The target is an AraC family transcriptional regulator from Clostridium perfringens.

Target sequence: MVREIINYLKENYKEEISIDHICNHVAFSKYYTCRTFKKVTGQTILDYINHIRCINARNLILYNGYTISESAYKSGFNNLSYFSKTYKKYMGLLPSEEKNT

Starting nanobody, numbered sequentially along the chain: QVQLQESGGGLVQAGGSLRVSCAASGRTFGSFAMAWFRQAPGKEREFLAAMILFVFEQYGDSVRGRFTISRDYAKNSVDLQLDGLRPEDTAVYYCAASRGPVLRLRPSEFDYWGQGTQVTVSS

Here is the predicted structure of the unmutated complex.
């Protein structure tokens, strides 16, 4: 189950994702899916999605020459304020601070 | 939490290939990154490749295009395919795993290490 969820996220993280679609994909209840994923990975499904999106955005900013806003939208974020807050939460610094290191 | 054991090292001629494997026990899905490093005598550990959140692959510049990292779910391992080997690739190859984010892929960011496997490339 957990492997299937991670593979689904790998293929779909740039697009809108719902927990209901994930649960339908793995054919388990929402409660069991979310509980098992957190138990095995140590993260909620949402936290995992946000980590993936932030890492993709970081690679676009640092290695592919994209702007901060382009990188956020190409990584599945639809709000720059949420992106910046989420990025700092998961990566430890603001997106604007990446190129200063 | 995670115990790592490398295998697949050995002696190979220049231009040859090897596959090294990192067998993991414990909660490998709880690892933020799993990576391969190598260390030649008298040198610092060099980053080779990483799999981050089991989604992203990153490679060191010296091995890009020659080495391929992959996950074997059946063996619960992270493997490194070593192609186009050269004598300068001779080193001990180490597997590592991190619990938290790794930003620069430096050895200090990894919490768990294997014992290493020797790869020797002869001319």
């Amino acid at each position: 189950m957990v492997r299937e969820i991670i593979n689904y996220l790998k293929e779909n993280y740039k697009e809108e994702i719902s927990i209901d679609h994930i649960c339908n994909h793995v054919a388990f209840s929402k409660y069991y899916t979310c509980r098992t994923f957190k138990k095995v990975t140590g993260q909620t499904i949402l936290d995992y999605i946000n980590h993936i999106r932030c890492i993709n955005a970081r690679n676009l900013i640092l290695y592919n020459g994209y702007t901060i806003s382009e990188s956020a939208y190409k990584s599945g974020f639809n709000n720059l304020s949420y992106f910046s807050k989420t990025y700092k939460k998961y990566m430890g610094l603001l997106p604007s601070e990446e190129k200063n290191t | 939490q995670v115990q790592l054991q490398e295998s697949g090292g050995g002696l190979v001629q220049a231009g040859g290939s090897l596959r090294v494997s990192c067998a993991a026990s414990g909660r490998t899905f709880g690892s933020f990154a799993m990576a391969w490093f190598r260390q030649a005598p008298g040198k610092e550990r060099e980053f080779l490749a990483a799999m981050i959140l089991f989604v992203f692959e990153q490679y060191g510049d010296s091995v890009r295009g020659r080495f391929t990292i992959s996950r074997d779910y059946a063996k619960n391992s992270v493997d490194l395919q070593l192609d186009g080997l050269r004598p300068e690739d001779t080193a001990v190859y180490y597997c590592a795993a991190s619990r938290g984010p790794v930003l620069r892929l430096r050895p200090s960011e990894f919490d768990y290490w294997g014992q290493g496997t020797q790869v020797t490339v002869s001319s």

Every structure and binding outcome here comes from prediction, and none has been measured.

## Step 1: Positions 53 and 103

Leu53→Phe (CDR2) with Leu103→Met (CDR3) is computed to be strongly unfavorable. In the starting design, which remains the baseline, Leu53 lies against target Tyr48, His51, Ile52 and Ile55, and its backbone hydrogen-bonds to Tyr48. Leu103 contacts target Met91 and bonds through its backbone to Arg58. The variant cannot be placed reliably, so crowding by the larger ring is only a possible explanation.

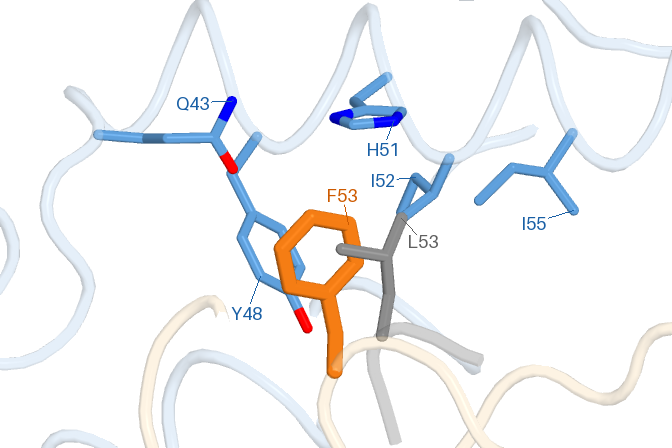
Leu53→Phe near target Tyr48, His51, Ile52 and Ile55, with the old side chain gray, the new one orange and target residues blue. In every panel, a dashed line is a polar contact in that particular model; the text goes by what most predictions agree on, which may be fewer bonds.

## Step 2: Positions 29 and 102

Phe29→Tyr (CDR1) with Val102→Asn (CDR3) is computed to be favorable and becomes the baseline. Tyr29 preserves the aromatic packing on target Val2, Arg3, Ile6 and Val40, while neither residue at 102 makes a persistent contact. Binder Pro101 now meets target Tyr90, and binder Gln58 loses its hydrogen bond to target Asn59. These changes do not reveal which mutation helps.

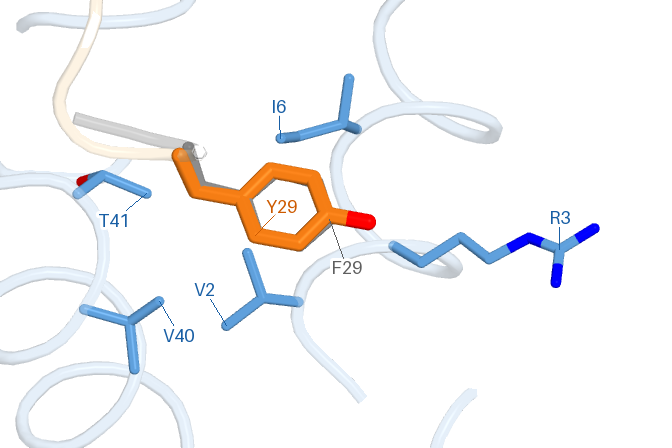
Phe29→Tyr beside target Val2, Arg3, Ile6 and Val40.

## Step 3: Positions 29 and 56

Together, Tyr29→Lys and Phe56→Trp (CDR2) are computed to be highly unfavorable and are discarded. No dependable pose emerges. Lysine replaces a ring with a positive charge near target Arg3, while tryptophan enlarges the side chain that rested on target Tyr13, Ile52, Ile55 and Asn56. Either could disrupt the fit.

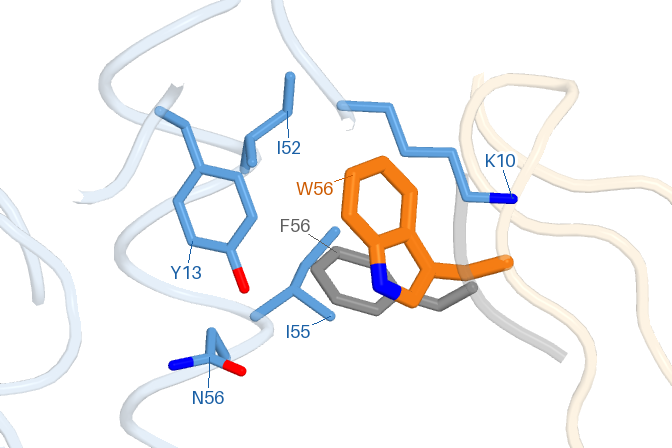
Phe56→Trp beside target Tyr13, Ile52, Ile55 and Asn56.

## Step 4: Positions 29 and 32

The CDR1 pair Tyr29→Gly and Phe32→Lys is computed to be unfavorable, leaving the baseline unchanged. Gly29 only grazes target Val40 and Thr41, probably leaving the patch under the former ring exposed. Phe32 reached target His51 and Ile55, whereas Lys32 reaches only His51. Binder Arg27 also loses its hydrogen bond to the backbone of target Lys39.

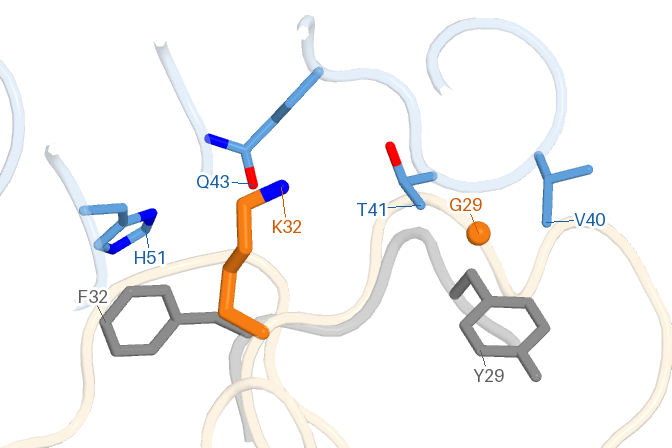
Tyr29→Gly and Phe32→Lys near target Val40, Thr41 and His51, with the old binder overlaid on the new pose.

## Step 5: Positions 29 and 56

Combining Tyr29→Trp with Phe56→Ile is computed to be unfavorable, and neither is kept. Both side chains remain hydrophobic, but Trp29 loses target Arg3 and Ile56 loses target Asn56, suggesting a poorer match in shape. Binder Val55 gains contact with target Tyr13, while binder Arg27 again loses its bond to target Lys39.

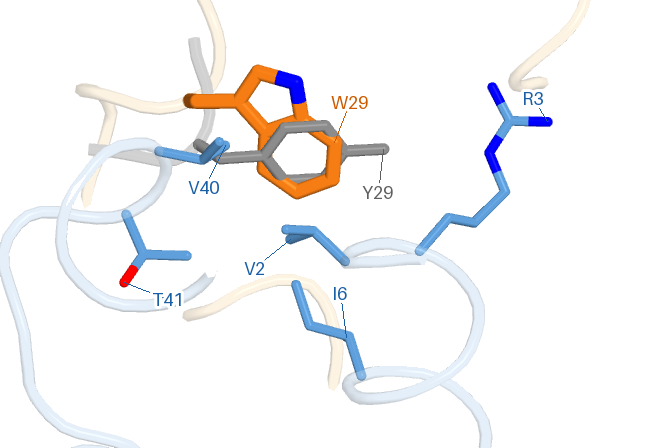
Tyr29→Trp beside target Val2, Arg3, Ile6 and Val40.

## Step 6: Positions 32 and 54

Phe32→Ile with Phe54→Trp (CDR2) is computed to be favorable, giving a new baseline. Ile32 retains target His51 but gives up Ile55. Phe54 only brushed target Ile6 and Tyr48, whereas the larger Trp54 settles against Ile6. Binder Asn102 gains hydrogen bonds to the backbone of target Tyr90 and Gly92. The added packing and bonding may account for the gain. Binder Arg27 loses its bond to target Lys39 here too, so that bond appears dispensable.

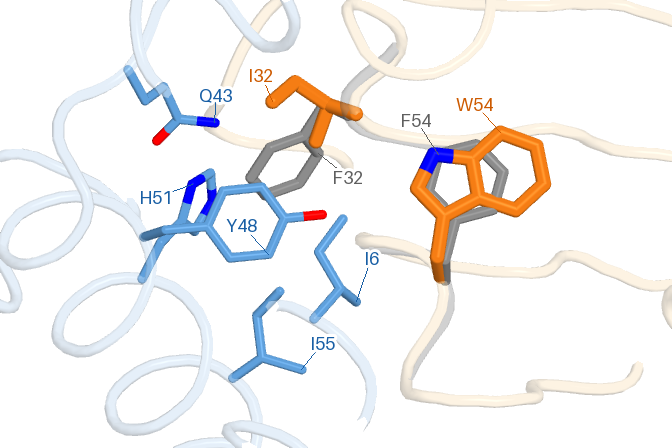
Phe32→Ile and Phe54→Trp near target Ile6, Tyr48, His51 and Ile55.

## Step 7: Positions 32 and 102

Ile32→Trp plus Asn102→Ser is computed to be unfavorable and is dropped. Trp32 trades target His51 for Ile55. Asn102 bonded to the backbone of target Tyr90, Met91 and Gly92 and lay against Met91, but the shorter serine holds no lasting contact. Although binder Leu103 picks up target Met91, binder Arg104 loses a salt bridge to target Glu98. A looser CDR3 is a plausible cause.

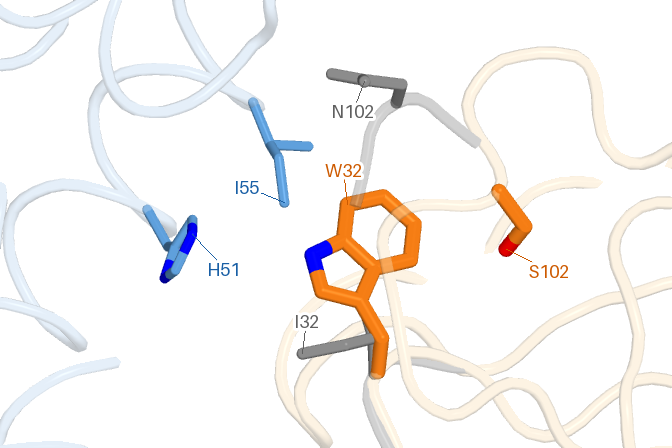
Ile32→Trp and Asn102→Ser with target His51 and Ile55, the old binder overlaid on the new pose.

## Step 8: Positions 32 and 56

Ile32→Pro and Phe56→Trp are jointly computed to be strongly unfavorable, so the baseline stands. Both new residues keep their predecessors' partners: target His51 for Pro32, and target Tyr13, Ile52, Ile55 and Asn56 for Trp56. Binder Tyr29 exchanges target Arg3 for Thr41, and binder Arg71 bonds to target Asn7. The contacts do not explain so large a penalty.

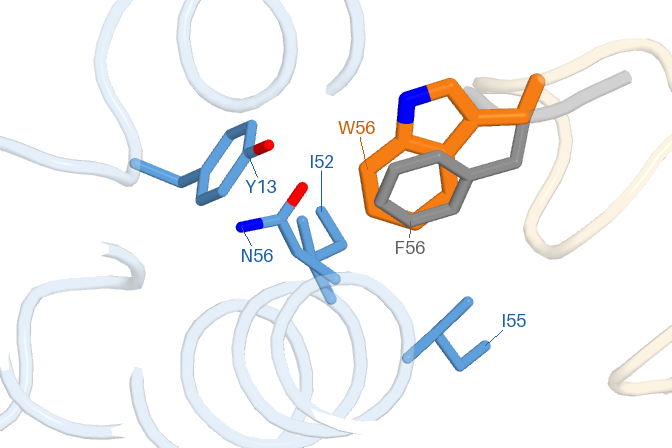
Phe56→Trp among target Tyr13, Ile52, Ile55 and Asn56.

## Step 9: Positions 53 and 55

In CDR2, Leu53→Trp with Val55→Ser is computed to be very unfavorable and is not retained. The complex has no reliable pose. Tryptophan may be too bulky for leucine's place on the helix bearing target Tyr48 and His51. Serine, meanwhile, offers less nonpolar surface than the valine that contacted target Lys10 and Ile52.

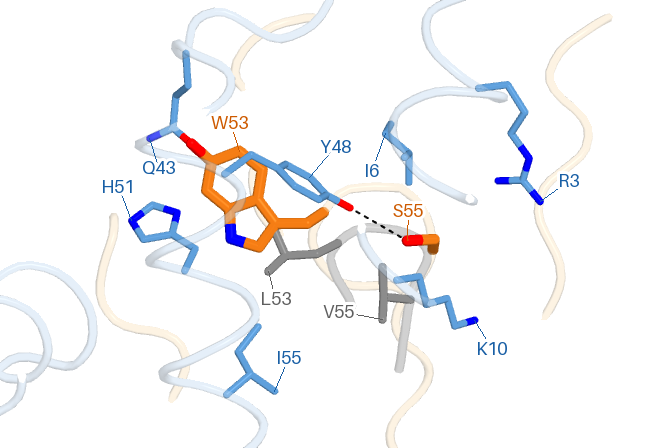
Leu53→Trp and Val55→Ser near target Lys10, Tyr48, His51 and Ile55.

## Step 10: Positions 101 and 103

The CDR3 mutations Pro101→Ser and Leu103→Phe are computed to be unfavorable and are set aside. Pro101 only skimmed target His51 and Tyr90, whereas Ser101 bonds to the Tyr90 backbone. Phe103 rests on target His51, Ile55 and Met91, but lacks leucine's backbone bond to Arg58. Binder Asn102 also loses its bonds to target Tyr90 and Gly92. The new contacts apparently do not make up for the lost hydrogen bonding.

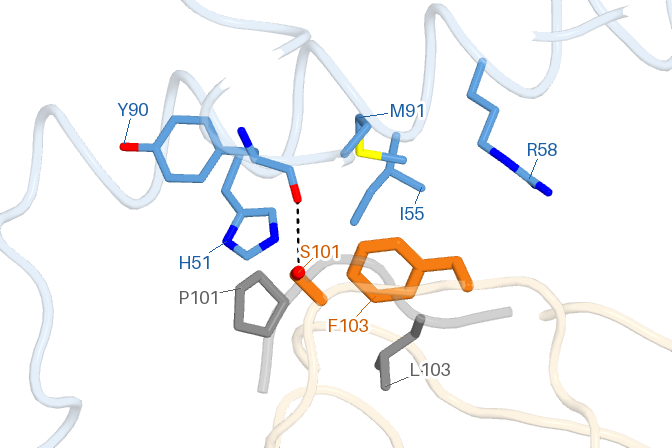
Pro101→Ser and Leu103→Phe near target His51, Ile55, Arg58, Tyr90 and Met91.

## Step 11: Positions 53 and 56

Pairing Leu53→Asn with Phe56→Leu is computed to be highly unfavorable, and the baseline is retained. The variant's placement is uncertain. Asparagine puts a polar amide where leucine covered target Ile52 and Ile55, and Leu56 lacks the ring that met target Tyr13. Both could weaken the hydrophobic packing of CDR2.

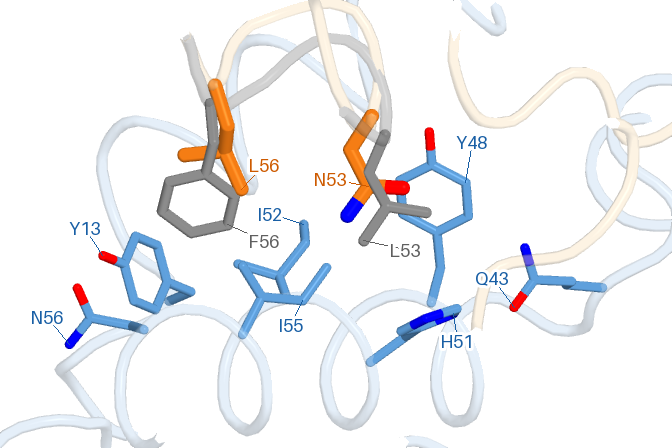
Leu53→Asn and Phe56→Leu near target Tyr13, Tyr48, Ile52 and Ile55, with the variant overlaid on the earlier pose.

## Step 12: Positions 100 and 103

Gly100→Ser with Leu103→Gly, both in CDR3, is computed to be favorable and is carried forward as the baseline. Position 100 has no stable target contact before or after. Gly103 keeps the bond to target Arg58, which requires only its backbone. The backbones of binder Pro101 and Asn102 gain bonds to target His51 and Arg58, respectively, while Asn102 releases target Gly92. Glycine may let the loop seat better, although a contribution from Ser100 cannot be excluded.

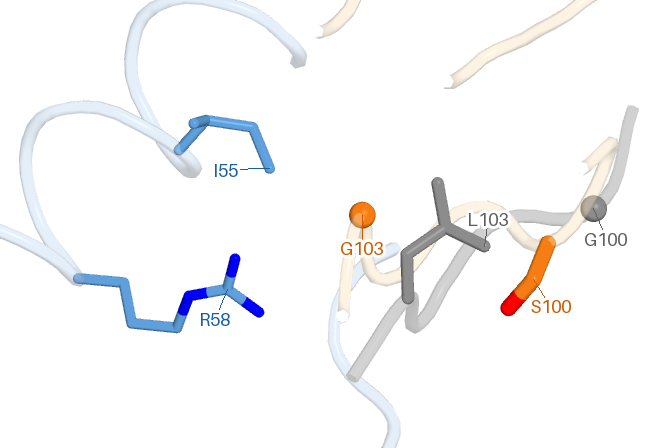
Gly100→Ser and Leu103→Gly with target Ile55 and Arg58.

## Step 13: Positions 56 and 102

Phe56→Asn together with Asn102→Val is computed to be strongly unfavorable and is discarded. No credible pose is obtained. The first mutation removes the ring from target Tyr13, Ile52 and Ile55. The second introduces a β-branched side chain, which might distort the backbone that bonded to target Arg58 and Tyr90.

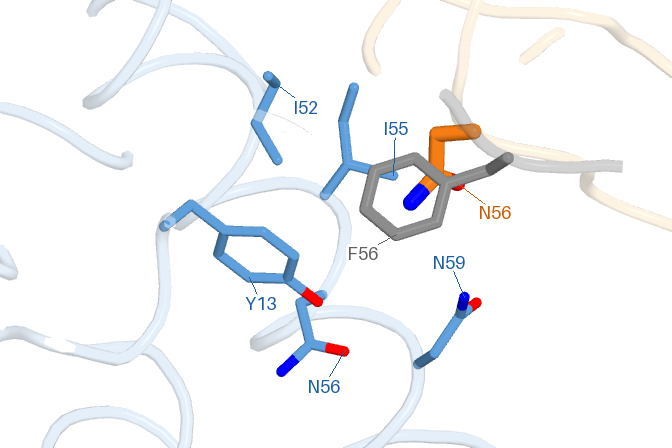
Phe56→Asn beside target Tyr13, Ile52, Ile55 and Asn56.

## Step 14: Positions 53 and 101

Leu53→Val with Pro101→Gln is computed to be very unfavorable, so neither is adopted. Val53 keeps the current baseline's contacts with target Tyr48, His51 and Ile52, including the backbone bond. Gln101 still bonds to target His51 but loses proline's packing on Tyr90. A looser fit or a more flexible loop may contribute, but the contacts hardly account for the size of the effect.

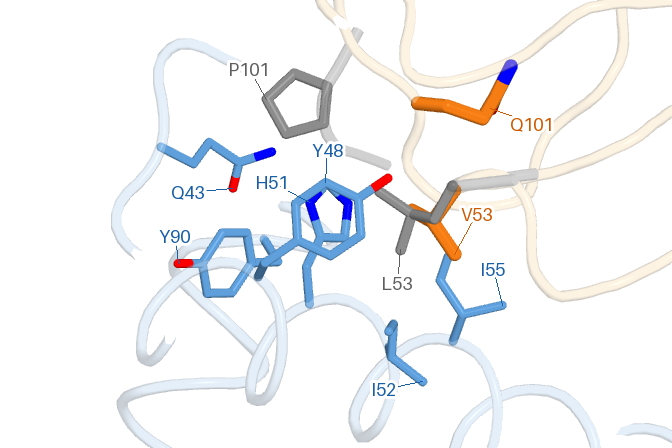
Leu53→Val and Pro101→Gln near target Tyr48, His51, Ile52 and Tyr90.

## Step 15: Positions 30 and 53

Gly30→Ala (CDR1) plus Leu53→Asn is computed to be highly unfavorable, and the baseline holds. Gly30 made only glancing contact with target Val40 and Thr41, and the variant cannot be positioned reliably. As in step 11, a polar residue at 53 may suit the hydrophobic site poorly, though alanine could also restrict CDR1.

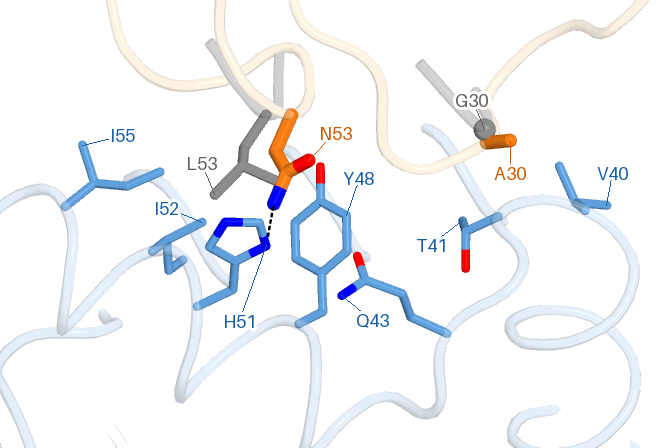
Gly30→Ala and Leu53→Asn near target Val40, Thr41, Tyr48, His51 and Ile52.

## Step 16: Positions 103 and 104

In CDR3, Gly103→Asp with Arg104→Thr is computed to be strongly unfavorable and is dropped. Asp103 replaces the backbone bond to target Arg58 with a salt bridge. Thr104 removes a positive charge near Arg58, but also forfeits the bridge to target Glu98. Binder Tyr29 loses target Val2 and Arg3, and binder Leu53 replaces binder Ile52 against target Ile55. Better charge matching at Arg58 seems insufficient to offset the losses.

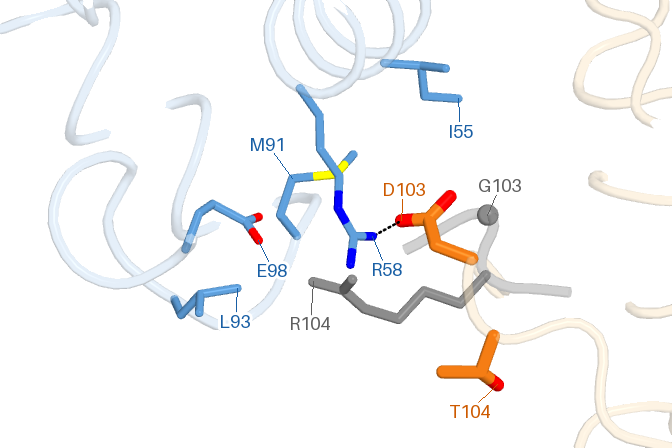
Gly103→Asp and Arg104→Thr near target Arg58, Met91 and Glu98.

## Step 17: Positions 102 and 104

Asn102→Trp and Arg104→Trp are together computed to be very unfavorable and are not kept. Trp102 lies on target Tyr90, Met91 and Gly92 without asparagine's backbone bonds. Trp104 rests on target Arg58 and cannot form the Glu98 salt bridge. Binder Ile52, Pro101 and Gly103 also lose their contacts with target Ile55, Tyr90 and Arg58, respectively. Bulk appears a poor substitute for polar interactions here.

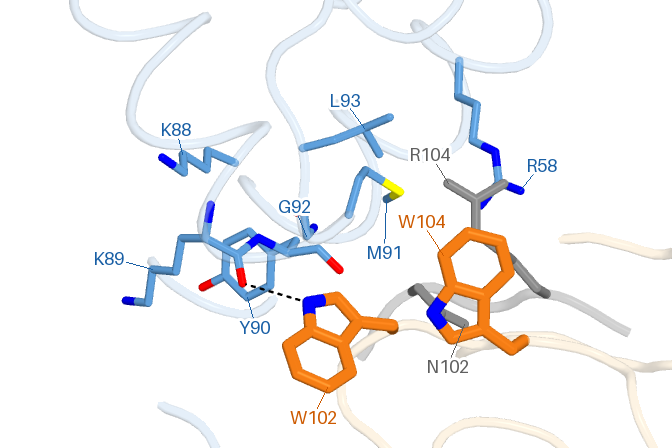
Asn102→Trp and Arg104→Trp beside target Arg58, Tyr90, Met91 and Gly92.

## Step 18: Positions 29 and 55

Tyr29→Gln with Val55→Asp is computed to be highly unfavorable, leaving the baseline in place. The binder shifts, and Gln29 vacates tyrosine's patch, where binder Trp54 now meets target Val2, Arg3 and Val40. Asp55 touches target Ile6 and bonds through its backbone to Lys10, but loses valine's packing on Lys10 and Ile52. Binder Ile32, Ile52 and Leu53 lose packing too, suggesting that these polar replacements unseat the hydrophobic interface.

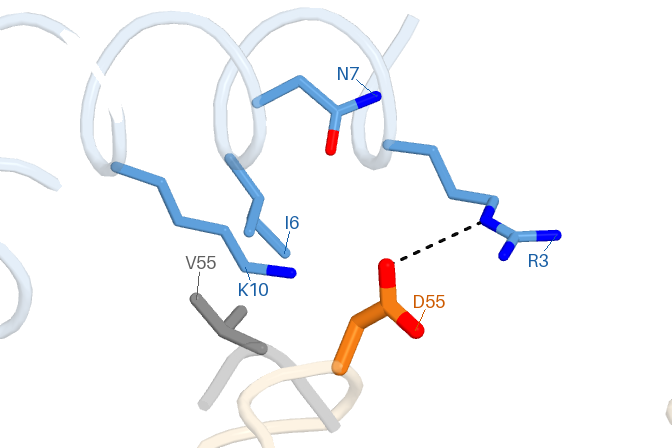
Val55→Asp near target Arg3, Ile6, Asn7 and Lys10, with the old binder overlaid on the new pose.

## Step 19: Positions 27 and 53

Arg27→Lys (CDR1) with Leu53→Pro is computed to be strongly unfavorable and is discarded. The pose is unresolved. Arg27 only brushed target Lys39 through Gly42, and lysine preserves its charge. Proline is the likelier cause, though untested alone, because it shortens the side chain and constrains a backbone that bonded to target Tyr48.

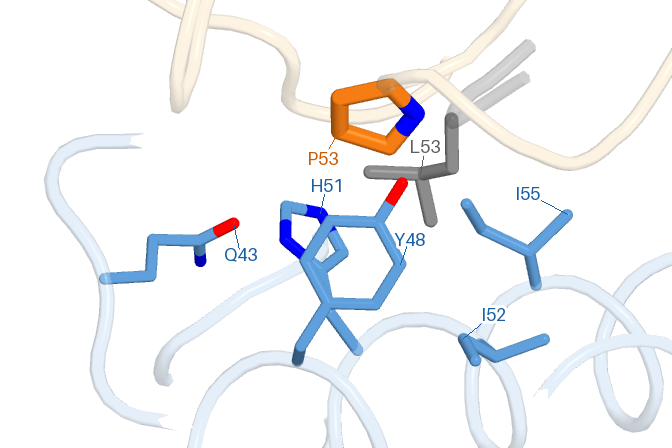
Leu53→Pro beside target Tyr48, His51, Ile52 and Ile55.

## Final design

The best design is the step 12 baseline, carrying Phe29→Tyr, Phe32→Ile, Phe54→Trp, Gly100→Ser, Val102→Asn and Leu103→Gly. It is computed to be far more favorable than the start, with a confidently predicted interface.

Final sequence: QVQLQESGGGLVQAGGSLRVSCAASGRTYGSIAMAWFRQAPGKEREFLAAMILWVFEQYGDSVRGRFTISRDYAKNSVDLQLDGLRPEDTAVYYCAASRSPNGRLRPSEFDYWGQGTQVTVSS

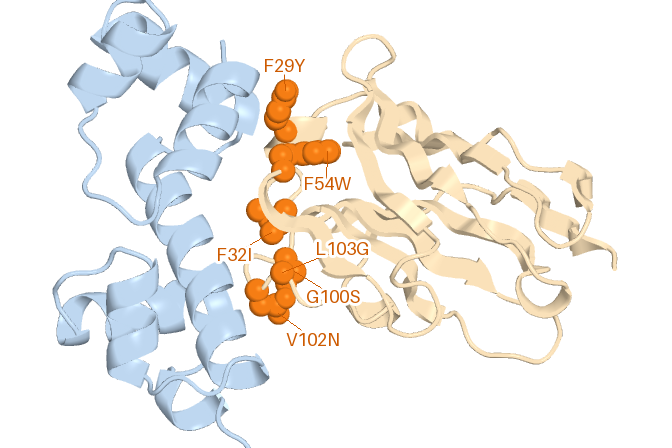
The final complex, with the target pale blue, the binder pale orange and side chains that differ from the start as orange spheres.

## What the predictions favor

The predictions favor closely fitted hydrophobic side chains in CDR1 and CDR2, although paired mutations make individual preferences tentative. Binder Tyr29 covers the patch around target Val2, Arg3, Ile6 and Val40, with Trp54 on target Ile6 and Ile32 on target His51. Binder Leu53 sits on target Tyr48, His51 and Ile52, Val55 on target Lys10 and Ile52, and Phe56 on target Tyr13, Ile52, Ile55 and Asn56. Every variant replacing Leu53, Val55 or Phe56 is computed to be unfavorable.

In CDR3, the predictions favor Pro101, Asn102 and a minimal Gly103, whose backbones hydrogen-bond to target His51, Tyr90 and Arg58. Binder Arg104 pairs with target Glu98 despite lying near target Arg58. The changes to avoid are polar or charged replacements at 29, 53, 55 and 56, larger rings at 53 and 56, and CDR3 substitutions that trade backbone hydrogen bonds for bulk.